The target is a DUF1330 domain-containing protein. Its site consists mainly of helical surface, bordered by loops and a strand, and the binder is a helical miniprotein of 92 residues.

Target sequence: MSFYMIVEPKDIIDKETYKEYTQKVLKNVEKYGGRYLTRNGEVSLIEGNWKPERLVIIEFESKDKFETWWNSPEYREIAILRERSAKVNAIVVQGI

Starting binder: DELDEEDEKIFEEQLERLQDFIADRVESYTNQFRNSSNKDMVIKHLAKSIYSTIDYSLPRYGKKIGEEKRAKLYSILMAQAEEAIKLLESLR

Modelled complex:
């Protein structure tokens, strides 16, 4: 069953470091079997008052595949770039 | 006097900013901790993340506020980090 990570970037306080993160994380996610469903797509508000400026959706084949990536030494090094350069909202959700 | 006042203002602004950033990081890792079957790994990742952020930020701001205030900033942030880590260790 697919497993999804949804990320809403909030505050980017070091644009150069965050850009380095976005460049490195793309191939890293794909190496571990993740697939970006949207990354830089235009966000349009349909109803309500939630309109993130950007939304990222990543699909993994399973929760185990997501956790393997998330906890990998490779990703934990790349993640430091994001964690010191931006605040994000992030959730995971089990697919059908 | 004027330079001391400016340095104190910069110190206070950077302390607040970094404390907020650390608090946000702790909240994130606390959520991961609650949902993890490997709580020791989450604590290890939190420690690496926080210490890396402090090490990255202090050289950038410490040069602007002098050595004494830089050391004070480091001490306060490290105490905050250690407190958060100890709390999670007590809950695993």
């Amino acid at each position: 069953m697919s497993f999804y990570m949804i990320v809403e970037p909030k505050d980017i306080i070091d644009k150069e470091t965050y850009k380095e993160y976005t460049q490195k994380v793309l191939k890293n996610v794909e190496k571990y079997g993740g697939r970006y469903l949207t990354r830089n797509g235009e966000v349009s508000l349909i109803e309500g008052n939630w309109k993130p400026e950007r939304l990222v959706i990543i699909e993994f084949e399973s929760k185990d595949k997501f956790e393997t990536w998330w906890n990998s030494p490779e990703y934990r090094e790349i993640a430091i770039l994001r964690e010191r350069s931006a605040k994000v909202n992030a959730i995971v959700v089990q697919g059908i | 006097d004027e330079l001391d006042e400016e340095d104190e203002k910069i110190f206070e602004e950077q302390l607040e900013r970094l404390q907020d950033f650390i608090a946000d990081r702790v909240e994130s890792y606390t959520n991961q901790f609650r949902n993890s079957s490997n709580k020791d790994m989450v604590i290890k990742h939190l420690a690496k993340s926080i210490y890396s952020t402090i090490d990255y930020s202090l050289p950038r701001y410490g040069k602007k506020i002098g050595e004494e205030k830089r050391a004070k900033l480091y001490s306060i942030l490290m105490a905050q980090a250690e407190e958060a880590i100890k709390l999670l260790e007590s809950l695993r």

Initially, binder helices 1 and 2 face a largely polar surface that includes target R76, E77, E83 and R84, with nonpolar footholds at I13, W70 and I80. All structures and outcomes here are computed, and none is a measurement. Each variant is made from, and compared with, the best design so far, called the incumbent.

## Variant 1

Replacing Q with W at position 32 and S with D at position 52 improves predicted binding. On helix 1, Q32 hydrogen-bonds to target W70, whereas the larger W32 lies against target W70 and R76. On helix 2, D52 keeps serine's contact with target I80 and adds a salt bridge to target R84. Either gain may offset the loss of binder R25's salt bridge to target E83 and binder H45's contact with target N71. Both replacements are kept.

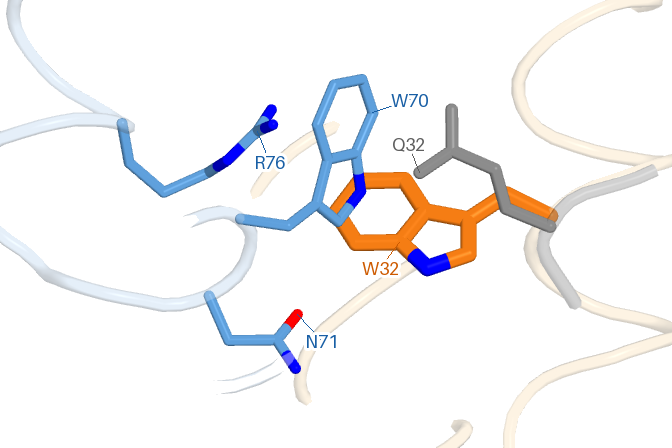
Q to W at position 32, with the old side chain gray, the new one orange, and target W70, N71 and R76 blue. Throughout, dashed lines are the polar contacts of just the one model drawn; the text follows the consensus of the predictions, so the two can differ.

## Variant 2

After F to I at position 21 and Y to M at position 56, predicted affinity falls sharply. In the incumbent, F21 rests among target I13, R84, A86 and K87, while Y56 leans on target R84. Losing these flat rings may matter, but the variant cannot be placed reliably, so its contacts are unknown.

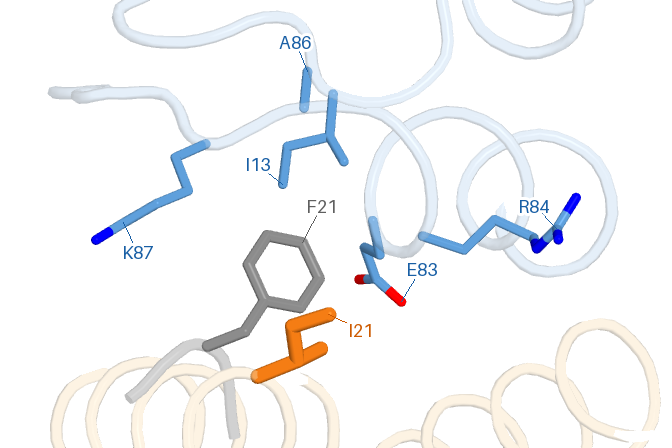
F to I at position 21, near target I13, R84, A86 and K87.

## Variant 3

H to Q at position 45, K to H at 48, S to E at 49 and Y to F at 56 are together predicted to be far worse. The original helix 2 residues meet target R76, E77, E83 and R84, respectively. No dependable complex emerges. Plausibly, histidine gives up lysine's salt bridge, and glutamate repels the carboxylate to which serine donated a hydrogen bond.

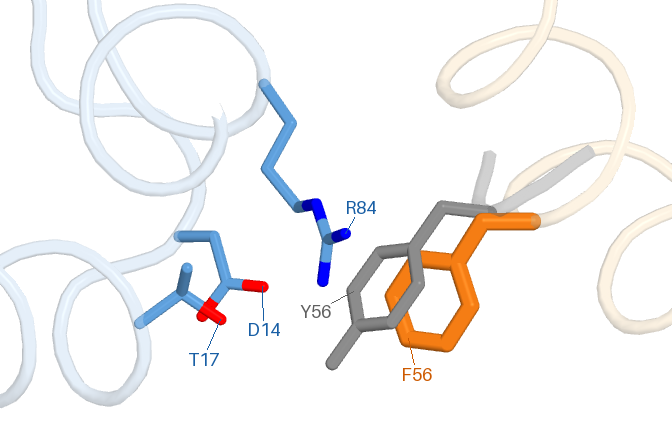
Y to F at position 56, overlaid on the incumbent's pose beside target D14, T17 and R84.

## Variant 4

With F to W at position 21 and R to N at position 25, the modelled interaction suffers greatly. Binder R25 lies along target E83 and hydrogen-bonds to its backbone. Asparagine may be too short to do so, and tryptophan may crowd phenylalanine's place near target I13, although the new arrangement is uncertain.

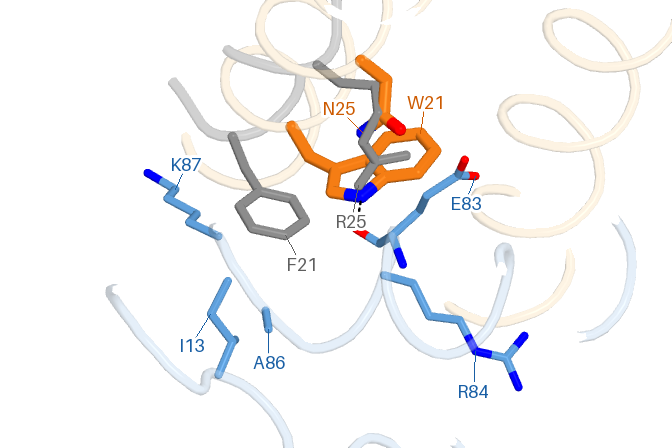
F to W at position 21 and R to N at position 25, near target I13, E83 and K87.

## Variant 5

D to E at position 20 and Y to S at position 56 severely impair predicted binding. Glutamate retains the charge that pairs binder D20 with target K87, while serine removes the ring resting on target R84. The latter is chemically more drastic, but neither replacement is tested alone, and the new contacts are unresolved.

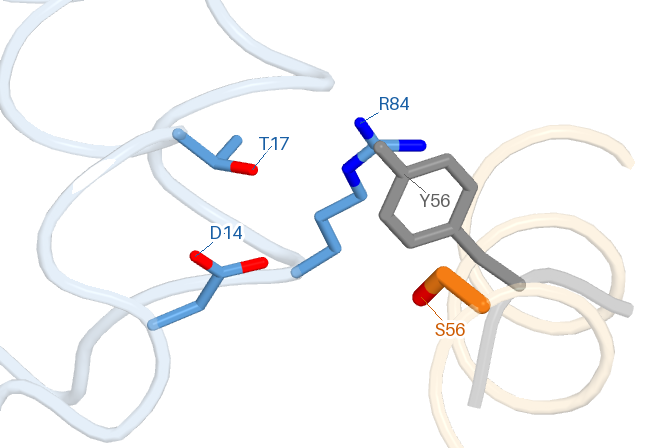
Y to S at position 56, near target D14, T17 and R84.

## Variant 6

After S to G at position 49 and Y to E at position 56, computed affinity is much reduced, and the binder has no settled placement. Glycine lacks the hydroxyl that bonds to target E83 and may loosen helix 2. Glutamate could in principle pair with target R84, but might also repel nearby target D14.

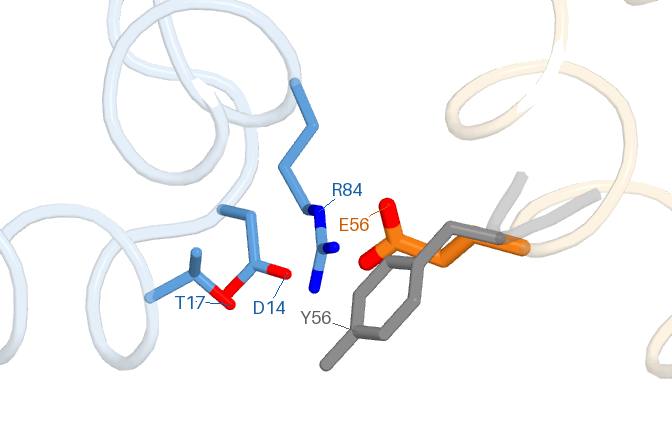
Y to E at position 56, superimposed on the incumbent's pose with target D14, T17 and R84.

## Variant 7

For D to P at position 52 and T to N at position 53, the prediction is far worse. Binder T53 only grazes target E83 and R84, whereas D52 forms a salt bridge with the latter. Proline removes that charge and tends to disrupt helices, which could explain why no convincing complex forms.

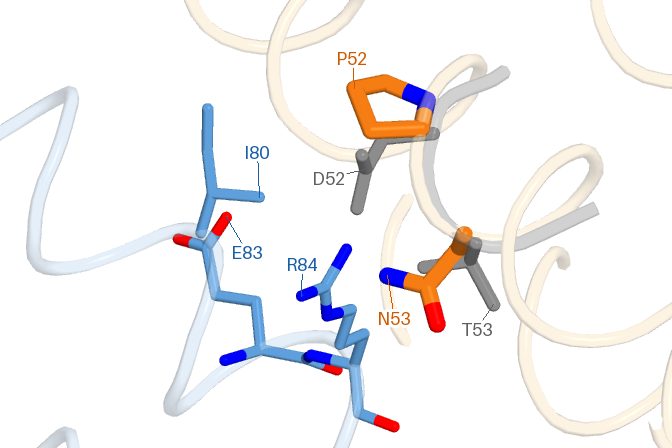
D to P at position 52 and T to N at position 53, near target I80, E83 and R84.

## Variant 8

With F to R at position 21 and M to F at position 41, the modelled interaction benefits. Binder R21 still touches target I13, and its polar tip hydrogen-bonds to the backbone of target R84. On helix 2, M41 merely brushes target N71, whereas F41 sits against target N71 and R76. Binder D20 and D24 lose their hold on target K87, but the gains apparently outweigh this. The variant becomes the incumbent.

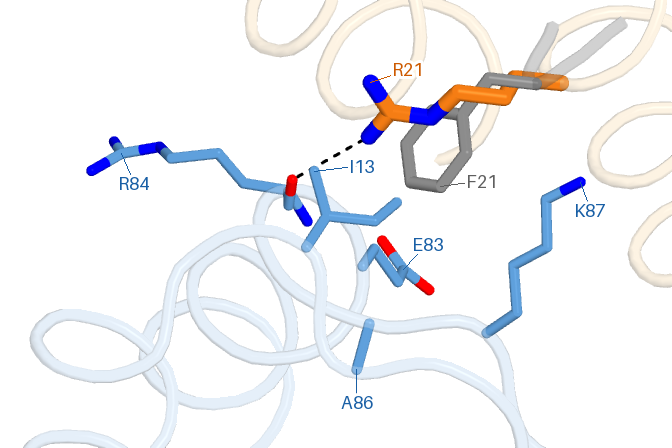
F to R at position 21, near target I13, R84 and K87.

## Variant 9

D to E at position 24, R to Q at 25, W to H at 32 and D to T at 52 greatly impair predicted binding. Binder D24 scarcely reaches target K87, but the other three engage target E83, W70 and R84, respectively. Lost charges or the smaller ring could be responsible, and there is no trustworthy structure to consult.

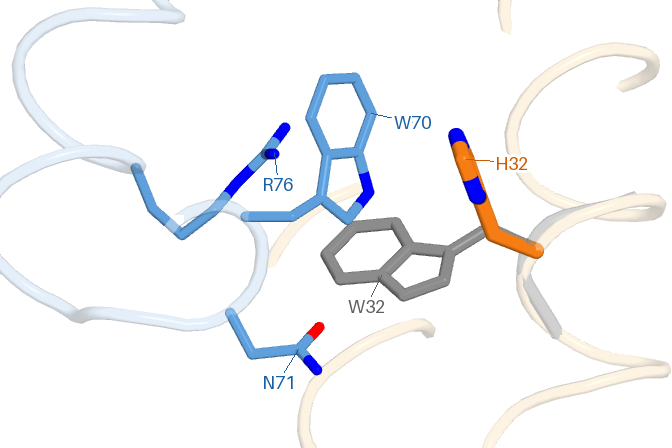
W to H at position 32, overlaid on the incumbent's pose beside target W70, N71 and R76.

## Variant 10

After K to E at position 48 and Y to L at position 56, expected affinity drops steeply. Binder K48 pairs with target E77, so reversing its charge probably brings repulsion. In this incumbent, Y56 also hydrogen-bonds to target D14 and T17, which a leucine side chain cannot do. The variant's own contacts remain undetermined.

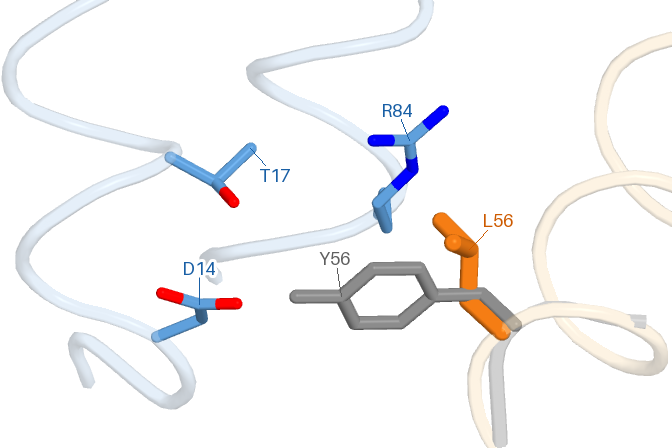
Y to L at position 56, placed on the incumbent's pose near target D14, T17 and R84.

## Variant 11

R to F at position 25 with Y to F at position 56 is predicted to be much worse. Binder F25 still touches target E83 but loses the backbone hydrogen bond. Likewise, F56 meets target D14 and R84 without tyrosine's bonds to target D14 and T17. Binder R21 also shifts from target I13 and R84 to the backbone of target E83 and A86. Nonpolar contact alone seems a poor substitute for these polar interactions.

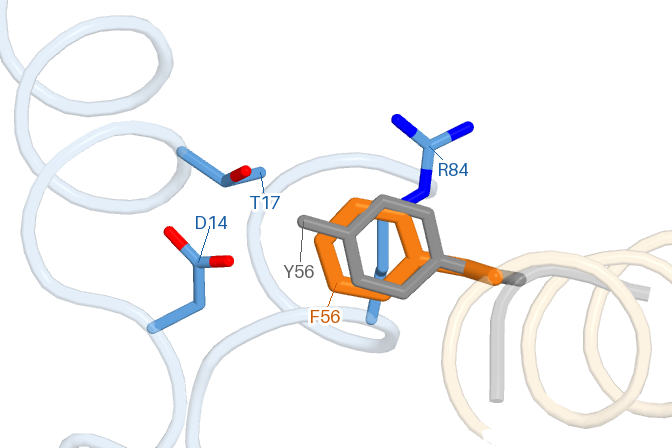
Y to F at position 56, near target D14, T17 and R84.

## Variant 12

With R to F at position 21 and W to A at position 32, the computed interaction suffers badly, leaving no reliable placement. Phenylalanine gives up the bond to the backbone of target R84, but earlier incumbents tolerate it. Suspicion therefore falls more on alanine, which can neither cover target W70 and R76 nor replace tryptophan's hydrogen bond to target N71.

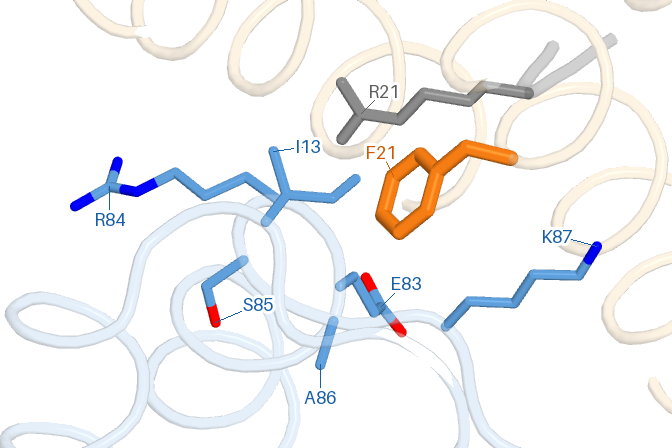
R to F at position 21, near target I13, R84, A86 and K87.

## Variant 13

Q to L at position 14, N to Q at 35, Y to H at 56 and K to E at 72 improve predicted binding. Of these binder positions, only 56 contacts the target consistently. Histidine keeps a ring against target R84 and hydrogen-bonds to it, in place of tyrosine's bonds to target D14 and T17. Binder K48, D52 and R60 gain contact with target I80, R84 and D14, respectively, while W32 loses its bond to target N71. Histidine is a plausible contributor, though its effect is not isolated. All four replacements are carried forward.

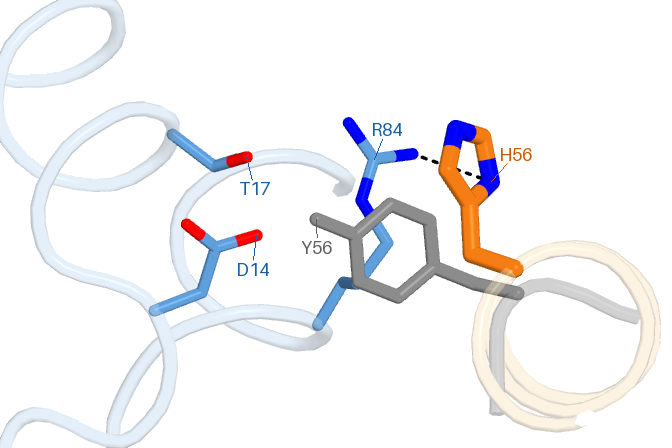
Y to H at position 56, near target D14, T17 and R84.

## Variant 14

After R to E at position 25 and R to Y at position 60, predicted affinity is far lower. The geometry is unresolved, but glutamate would bring a negative charge toward target E83, and tyrosine cannot preserve the salt bridge between binder R60 and target D14.

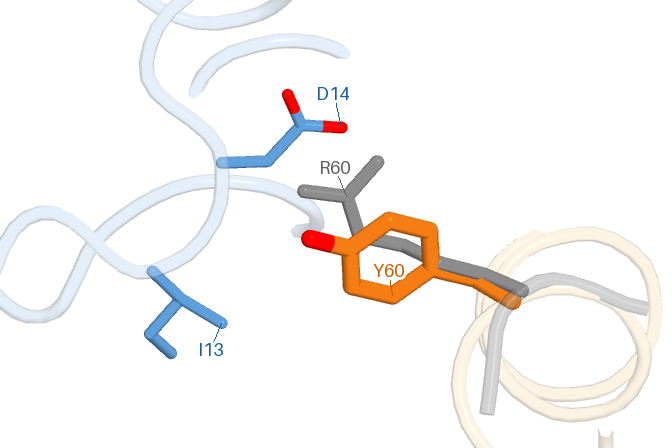
R to Y at position 60, overlaid on the incumbent's pose beside target I13 and D14.

## Variant 15

For R to E at position 25 and D to W at position 52, the prediction is much worse, with no well-defined complex. Glutamate may again repel target E83. Tryptophan forfeits the salt bridge to target R84 and may be too bulky beside target I80.

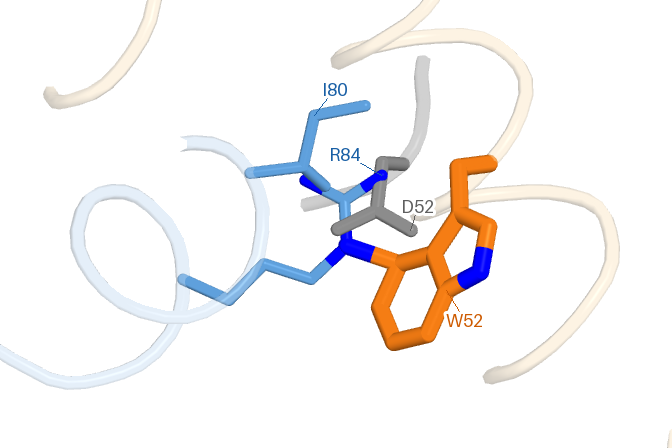
D to W at position 52, near target I80 and R84.

## Variant 16

With F to Y at position 41 and H to M at position 45, the modelled interaction benefits. Binder Y41 preserves the ring's contacts with target N71 and R76, and its hydroxyl allows a hydrogen bond to the N71 backbone. M45 rests on target R76 as histidine did, and binder Y29 gains a hydrogen bond to that arginine. Both replacements are kept.

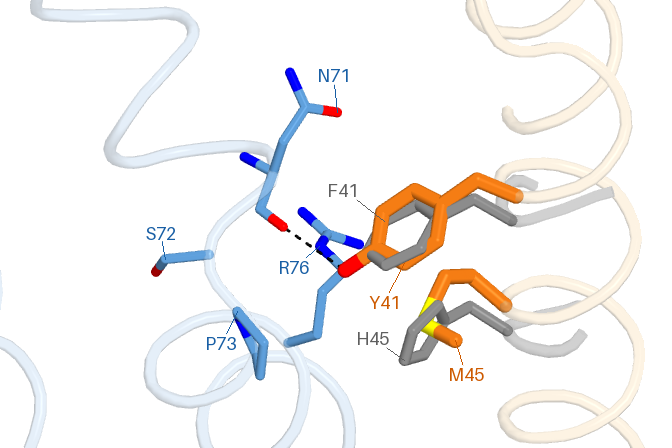
F to Y at position 41 and H to M at position 45, near target N71, S72, P73 and R76.

## What the target wants

Variant 16 is the best design overall and is predicted to bind far better than the start.

Final binder: DELDEEDEKIFEELLERLQDRIADRVESYTNWFRQSSNKDYVIKMLAKSIYDTIDHSLPRYGKKIGEEKRAELYSILMAQAEEAIKLLESLR

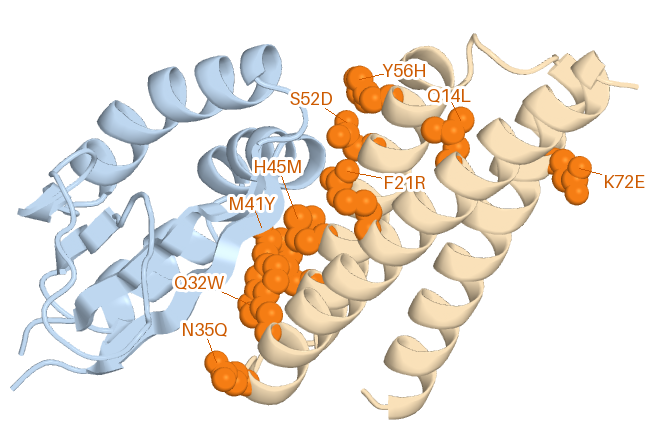
The final complex, with the target pale blue, the binder pale orange and side chains that differ from the start as orange spheres.

The predictions favor complementary charges along helix 2: binder K48 opposite target E77, D52 opposite target R84, and R60 opposite target D14. On helix 1, they favor arginines at 21 and 25, long enough to reach the target backbone. Binder Y29 and S49 offer hydroxyls to target E83, and binder D24 pairs with target K87.

Around target W70, N71 and R76, the preferred combination is broad rings at binder positions 32 and 41, with methionine at 45. Position 56 appears to suit a ring that can also hydrogen-bond, such as histidine or tyrosine.

The predictions disfavor acidic residues facing target E77 or E83, losing arginine at binder position 25, shrinking W32, removing the charge of D52, and putting proline or glycine within helix 2. Because every variant combines replacements, these preferences for individual positions remain inferences.